The target was a DUF2479 domain-containing protein from Holdemania, represented by this sequence: MNYIIGEKKYAGIRIKSVTGEPFYIKEASFELSRDGVVVLSDVCKIDRQKQILYAYLAPADPGKYQLEFTYTIGIEDIKARFGVIVRC

The starting design was an 87-residue minibinder: QIFEATFDLKKQIKNAIKKGPEAAEAYLLNGFLPPENDSDPPAKKTIDKFFDFFIKQVKKSNLSKKRKKEIIKIAKKVQKEARKLQQ

In silico complex, binder last:
């Protein structure tokens, strides 16, 4: 996913069950990090109808970031990690 | 653009059922108890669909008839409790 410095927009992740059955995401959060240092963390906005988690990002510095979502379904805390590139 | 991830709901349910009635109850309760700060709990329709799917997995399992009846009774009790927690 790509950002330009000064952009402020949501990054989203859609969660799907392999079985296609309905489920409940109990809670969700995200961390944005660069070079192993967390620069932003917060709770996700959850669209429970579409099962999309949103992280609002407004990166101030260019670089290659990791965006990690953490979400809870049943008794499991599940993590998903993605690359975010921020350029001038 | 939206990222995507998947998880295996059926496997999660089967593991809970295999551990027995007490573990199945804990799984159901923990999975549907809202966090202290959640103001947007699941809809009753979503709860009902999930519990219908859970009960189907119990019925399809290799558990004894007695064990299946026991877990299904627990599931229906927890479903009633989960529906009560919604406003």
């Amino acid at each position: 996913m790509n950002y330009i410095i000064g952009e402020k927009k949501y990054a989203g992740i859609r969660i799907k069950s392999v079985t296609g059955e309905p489920f409940y995401i109990k809670e969700a959060s995200f961390e944005l990090s660069r070079d192993g240092v967390v620069v932003l963390s917060d709770v996700c906005k959850i669209d429970r109808q579409k099962q999309i988690l949103y992280a609002y990002l407004a990166p101030a510095d260019p670089g290659k970031y990791q965006l990690e979502f953490t979400y809870t379904i049943g008794i499991e805390d599940i993590k998903a990690r993605f690359g975010v590139i921020v350029r001038c | 653009q939206i990222f995507e991830a998947t998880f295996d709901l059926k496997k999660q349910i089967k593991n809970a059922i295999k551990k027995g009635p007490e573990a199945a109850e804990a799984y159901l309760l923990n999975g549907f108890l809202p966090p202290e700060n959640d103001s947007d709990p699941p809809a009753k329709k979503t709860i009902d669909k999930f519990f219908d799917f859970f009960i189907k997995q119990v019925k399809k399992s290799n558990l004894s008839k007695k064990r299946k009846k026991e877990i299904i009774k627990i599931a229906k009790k927890v479903q009633k409790e989960a529906r009560k927690l919604q406003q």

The site centred on the target strand carrying G12 to K16, which paired with the binder's first strand through backbone hydrogen bonds. Binder F3 lay against target M1, I13 and F82, and binder F7 against a group including target I73 and I78. The binder's helices and loops covered target E21 to Y24, R48, and I73 to E76. All structures and binding outcomes described here were computed, and none was measured. Each variant was built on the best design so far, called the reference, and compared with it.

The replacements L9V and T46L gave a far better predicted binder. In helix 1, V9 settled against target E21 and F23, which leucine had only grazed. In helix 3, L46 covered target P22, F23 and Y24, where threonine had scarcely reached F23. Better burial of this largely nonpolar loop probably helped, though neither replacement could be credited alone. Both were carried forward.

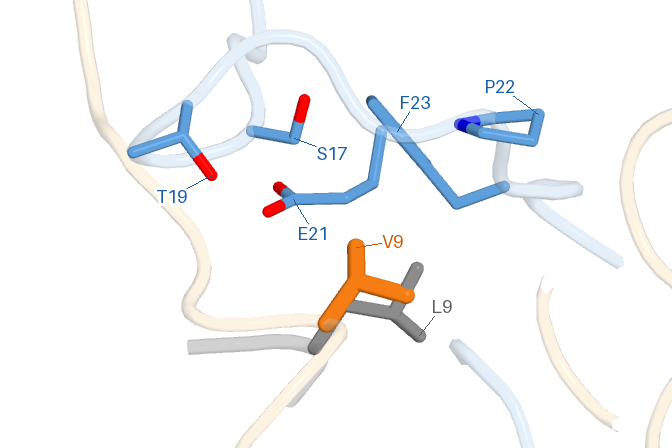
Binder L9V near target E21, P22 and F23, with the old side chain gray, the new one orange and target residues blue. Only one of the repeated predictions is pictured each time, with dashes for its possible hydrogen bonds; only those that persist from model to model count as bonds in the text.

With A5T and V9F, predicted affinity was far lower. Binder A5 had lain in the paired strand against target I13, and V9 against target E21 and F23. The variant could not be placed reliably on the target, so its contacts offered no explanation.

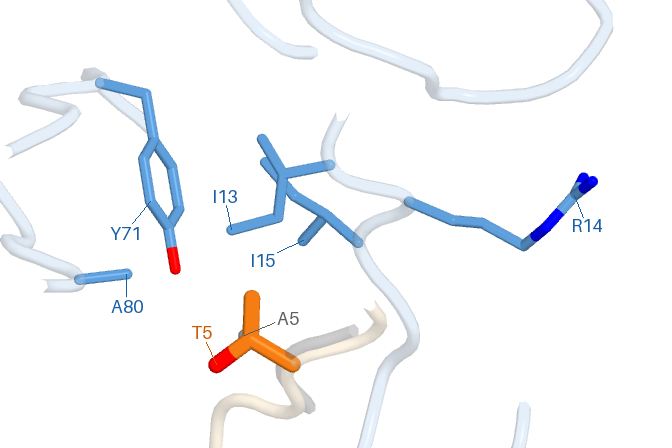
Binder A5T beside target I13, I15 and Y71.

Combining F3I with V9Y was strongly disfavored by the calculation. It removed the ring lying on target M1, I13 and F82 and introduced one where valine had met target F23. No dependable bound structure emerged to show which change mattered.

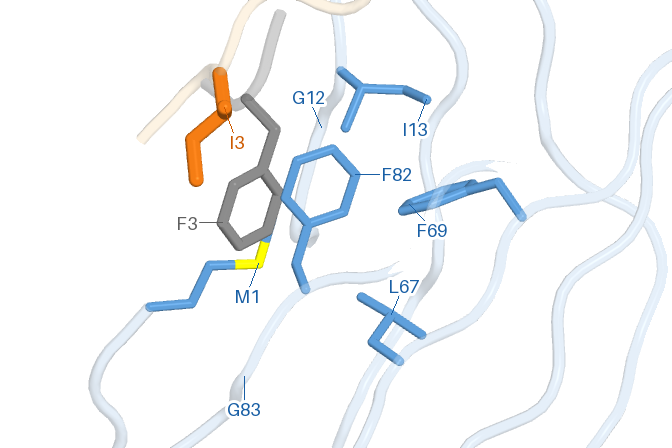
Binder F3I among target M1, I13 and F82.

The variant carrying Y27I and K45I was a much poorer predicted binder. In helix 2, Y27 had spanned target G74 and I75, whereas isoleucine reached only I75. A flat ring can lie closely over glycine, which may explain the loss. Binder position 45 made no lasting contact in either form, although an effect on helix 3 was possible.

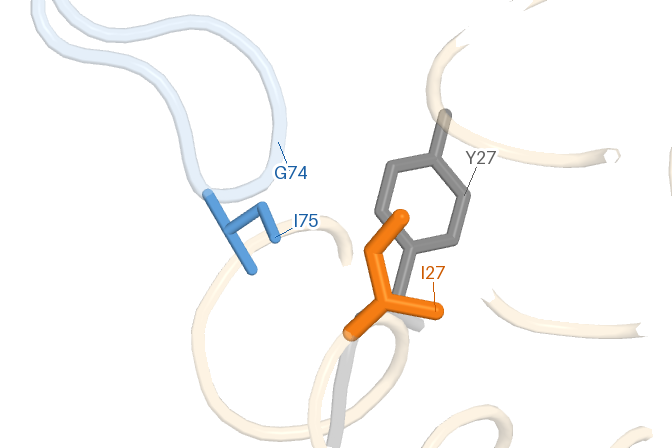
Binder Y27I next to target G74 and I75.

Together, T6S and K49E were predicted to be neutral, and the reference was retained. Serine, like threonine, only brushed target K16 and V18. Glutamate in helix 3 rested on target P22 as lysine had, suggesting that this contact depended little on charge.

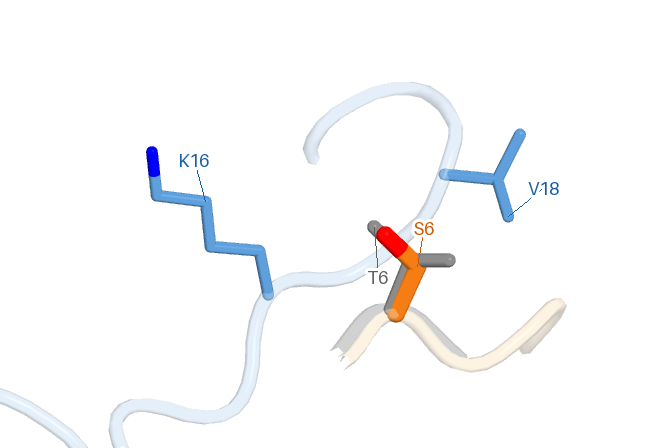
Binder T6S near target K16 and V18.

Predicted affinity was much lower for F3I with V9L. Binder I3 preserved the strand hydrogen bonds and still met target M1 and F82, but lost target I13. L9 touched the same target residues as valine, E21 and F23. Reduced coverage at position 3 was a plausible contributor, but was not isolated.

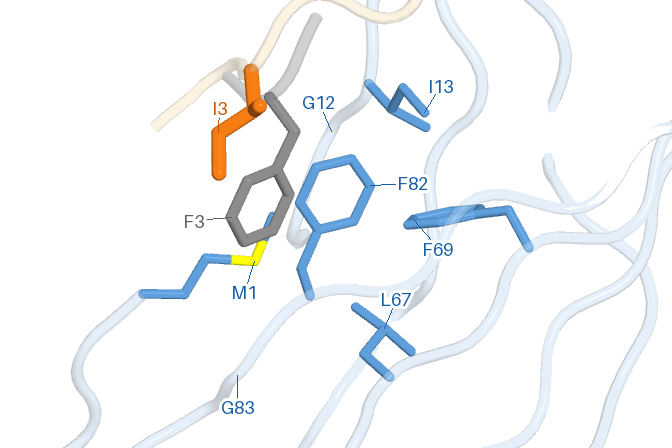
Binder F3I facing target M1, I13, F69 and F82.

The pair I2E and A16V was predicted to be beneficial. Binder I2 had lain against target G12, I13, R14 and I52. E2 instead met target M1 and hydrogen-bonded to the G12 backbone, while binder Q1 took over contacts with target G12, R14 and I52. In helix 1, V16 just reached target I75, where alanine had made no stable contact. The rearranged terminus may have supplied the gain, and both replacements entered the reference.

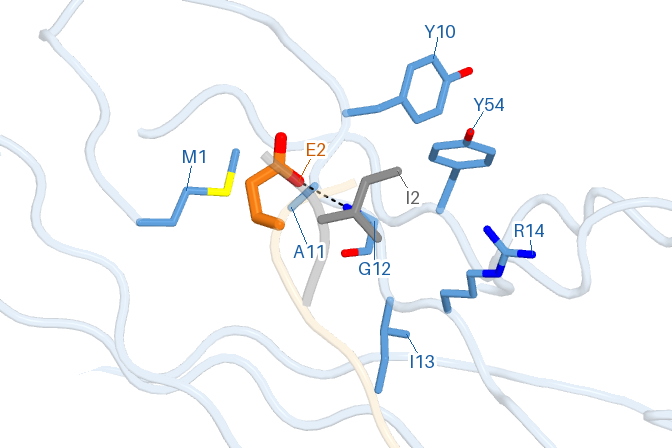
Binder I2E beside target M1, G12 and R14.

Introducing F3W and I13V produced a better predicted binder. Tryptophan kept the strand hydrogen bonds and the contacts with target M1, I13 and F82, and extended to target A11, L67 and F69. Its larger ring system apparently filled this hydrophobic patch more completely. Binder position 13 stayed off the interface, although nearby K10 gained a salt bridge to target E21. This variant became the reference.

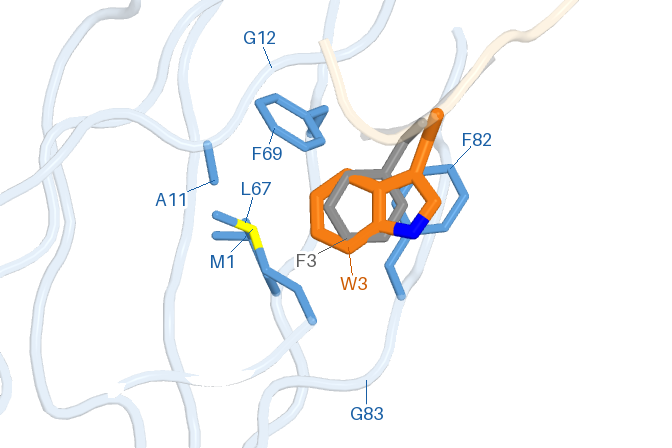
Binder F3W among target A11, L67, F69 and F82.

Predicted affinity was essentially unchanged by V9M and D40T, which were not kept. Methionine retained valine's contacts and added target I73. Threonine gave up the binder loop's salt bridge to target R48 and its backbone hydrogen bond to target Y24, while binder P42 and D38 came to rest on those residues. Gains and losses may have cancelled.

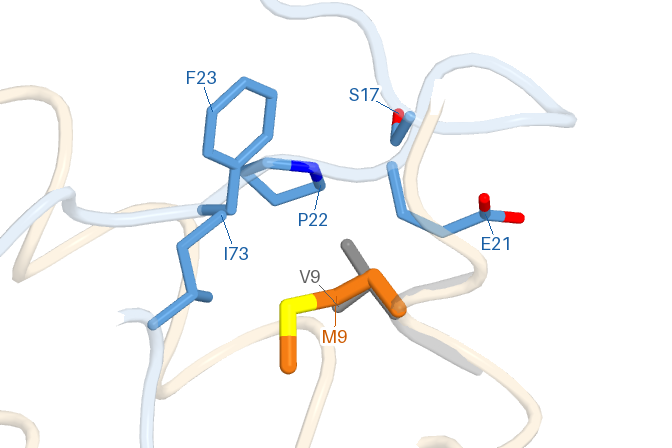
Binder V9M near target E21, F23 and I73.

The calculation strongly disfavored W3L with L46S. Leucine lost tryptophan's reach to target A11, L67 and F69, along with the backbone hydrogen bond to target G12. The small, polar S46 no longer engaged target F23 and Y24. Hydrophobic packing thus appeared to suffer at separate parts of the site.

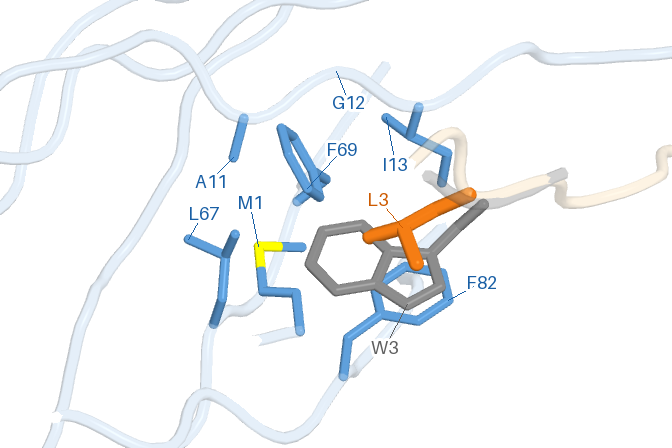
Binder W3L facing target A11, L67, F69 and F82.

A variant with E2W and Q12L had far lower predicted affinity. W2 lay on target G12 and I52 without the hydrogen bonds of E2. In helix 1, L12 still touched target E76 but could not reproduce glutamine's hydrogen bonds to that residue and the target I73 backbone. Nonpolar contact seemed a poor substitute for these polar interactions.

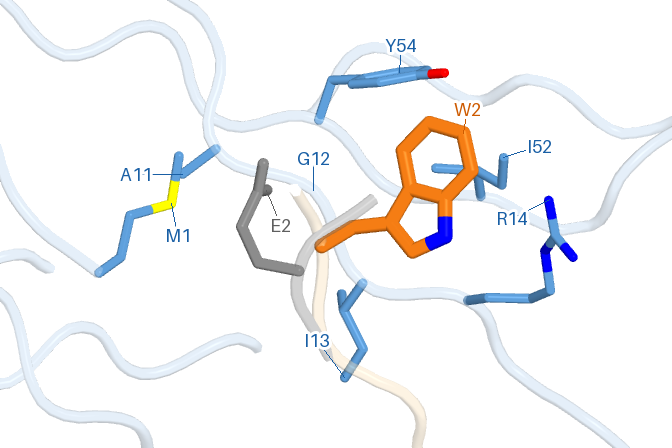
Binder E2W beside target M1, G12 and I52.

V9L combined with F50N was predicted to be highly deleterious. Leucine kept valine's contact with target F23 but lost E21. In helix 3, F50 had rested on target P22, which asparagine only skimmed. Aromatic rings pack well against proline, so losing this pairing probably contributed.

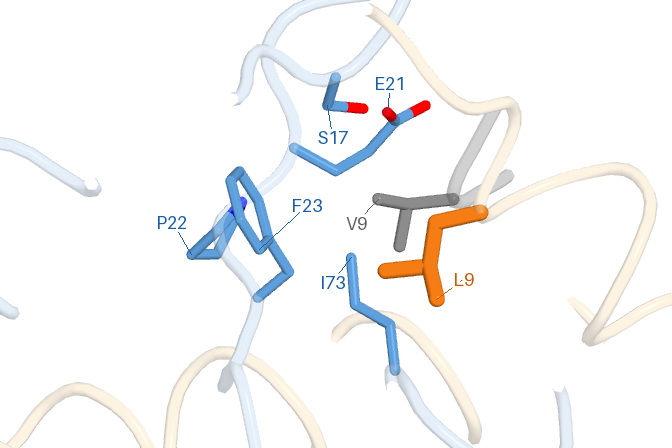
Binder V9L near target E21, P22 and F23.

The replacements A5V and Q12F made a much poorer predicted binder. Valine preserved strand pairing and added target I15 to alanine's contact with I13. Phenylalanine stayed against target E76 but lacked glutamine's hydrogen bonds to target I73 and E76. Their loss was the more evident cost, though crowding by valine could not be excluded.

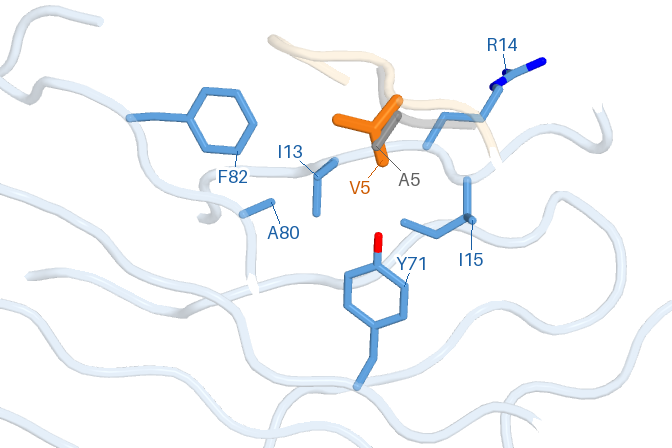
Binder A5V beside target I13 and I15.

For T6Y with F7R, predicted affinity was far lower. Binder T6 had been peripheral, but F7 had formed backbone hydrogen bonds with target K16 and V18 and lain against target I73, E76 and I78. Neither new residue held a stable contact, and the binder shifted on the target. A charged side chain was probably ill suited to the surface formed by those isoleucines.

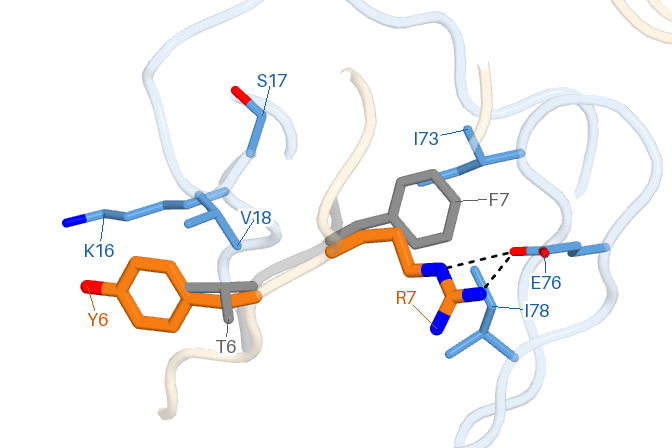
Binder F7R and T6Y with target K16, V18, I73, E76 and I78.

E4D together with F32L was heavily disfavored by the calculation. Either acidic residue at binder position 4 only grazed the target strand. In helix 2, leucine largely lost the contact F32 had made with target Y24, and the salt bridge from binder D40 to target R48 also disappeared. The aromatic contact may have helped hold this region in place.

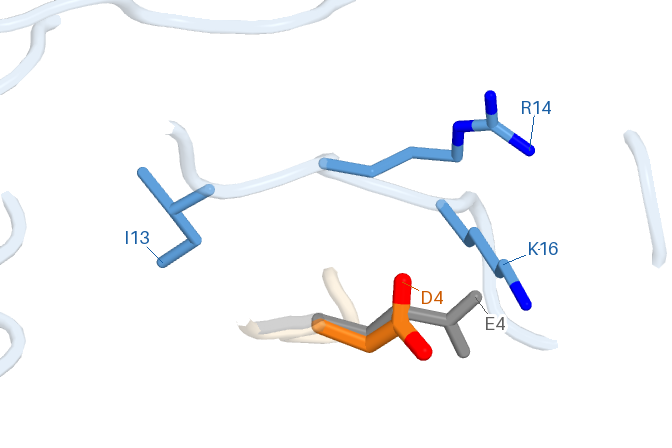
Binder E4D near target I13, R14 and K16.

The variant bearing W3I and L46I was a far poorer predicted binder. I3 lost contact with target A11, L67 and F69 and the hydrogen bond to target G12. I46 only brushed target F23 and Y24, which leucine had covered. Both new residues were hydrophobic, suggesting that reach and shape also mattered.

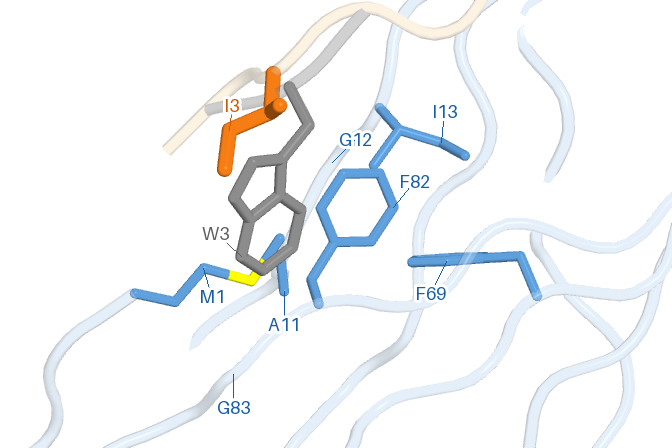
Binder W3I among target A11, G12, F69 and F82.

With E4Y and D8S, predicted affinity was lower. Tyrosine lay along target R14 and K16, which glutamate had hardly touched, while serine loosened the contact of binder D8 with target V18. Binder Q1 also lost its hold on target G12, R14 and I52. Removing negative charge near a basic strand may have outweighed the added packing.

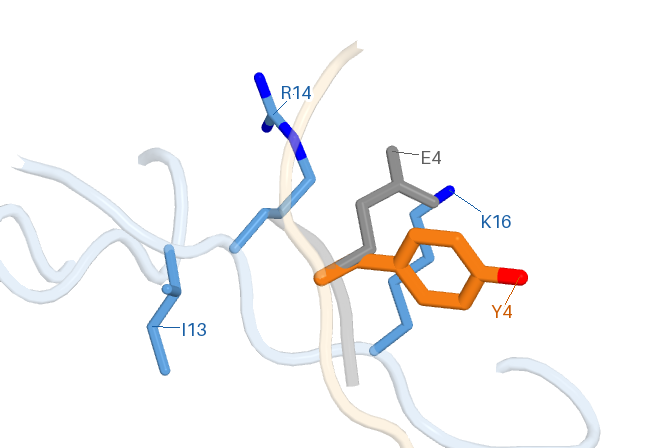
Binder E4Y alongside target I13, R14 and K16.

Pairing A5Y with Q12F was predicted to be strongly deleterious. Tyrosine reached beyond target I13 to Y71 and I78, and phenylalanine lay on target I73 and E76. However, glutamine's hydrogen bonds were again absent, and binder Y27 lost target I75. The extra aromatic contacts apparently did not compensate.

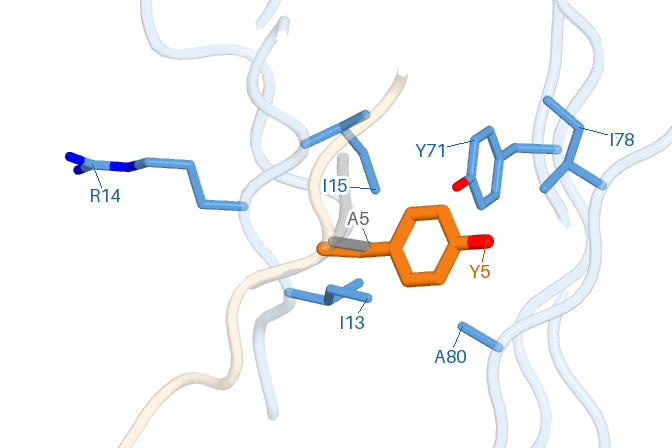
Binder A5Y among target I13, Y71 and I78.

V9L and F53M yielded much lower predicted affinity. Leucine, like valine, met target E21 and F23. In helix 3, methionine kept the contact of F53 with target E21 but lost P22. This again suggested value in a ring against that proline, although leucine at position 9 may have shared the cost.

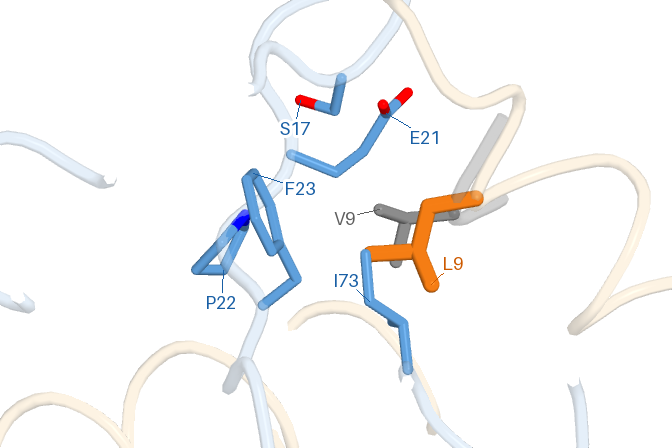
Binder V9L beside target E21, P22 and F23.

The best design overall, a far better predicted binder than the start, carried I2E, F3W, L9V, I13V, A16V and T46L: QEWEATFDVKKQVKNVIKKGPEAAEAYLLNGFLPPENDSDPPAKKLIDKFFDFFIKQVKKSNLSKKRKKEIIKIAKKVQKEARKLQQ

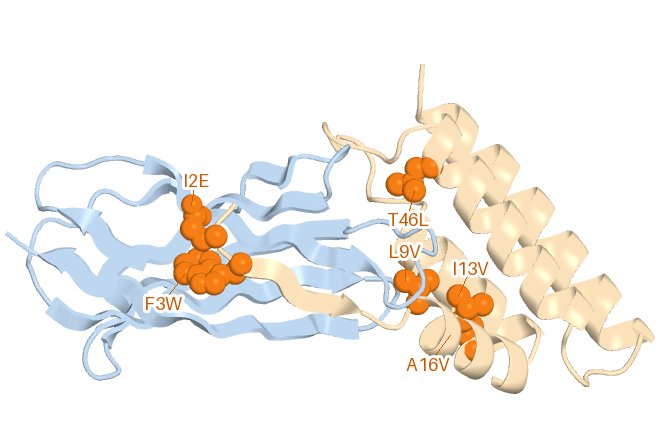
The final complex, with the target pale blue, the binder pale orange and side chains that differ from the start as orange spheres.

Against this target, the predictions favored a binder strand paired through the backbone at positions 3, 5 and 7. They preferred tryptophan at 3 for the hydrophobic patch around target F69 and F82, a small alanine at 5, and phenylalanine at 7 against target I73 and I78. The target loop from E21 to Y24 was best covered by binder V9, L46 and the rings of F32, F50 and F53, while binder Y27 covered target G74 and I75. Polar residues were favored where they accompanied hydrogen bonds, notably binder E2 at target G12 and binder Q12 at target I73 and E76.

Serine at binder position 6, methionine at 9, threonine at 40 and glutamate at 49 were tolerated in the pairs examined. The calculations argued against aliphatic residues at 3, charge at 7, leucine or aromatic residues at 9, nonpolar residues at 12, serine or isoleucine at 46, and removal of the helical aromatic contacts. Because replacements always came in pairs, each preference at a single position remained an inference.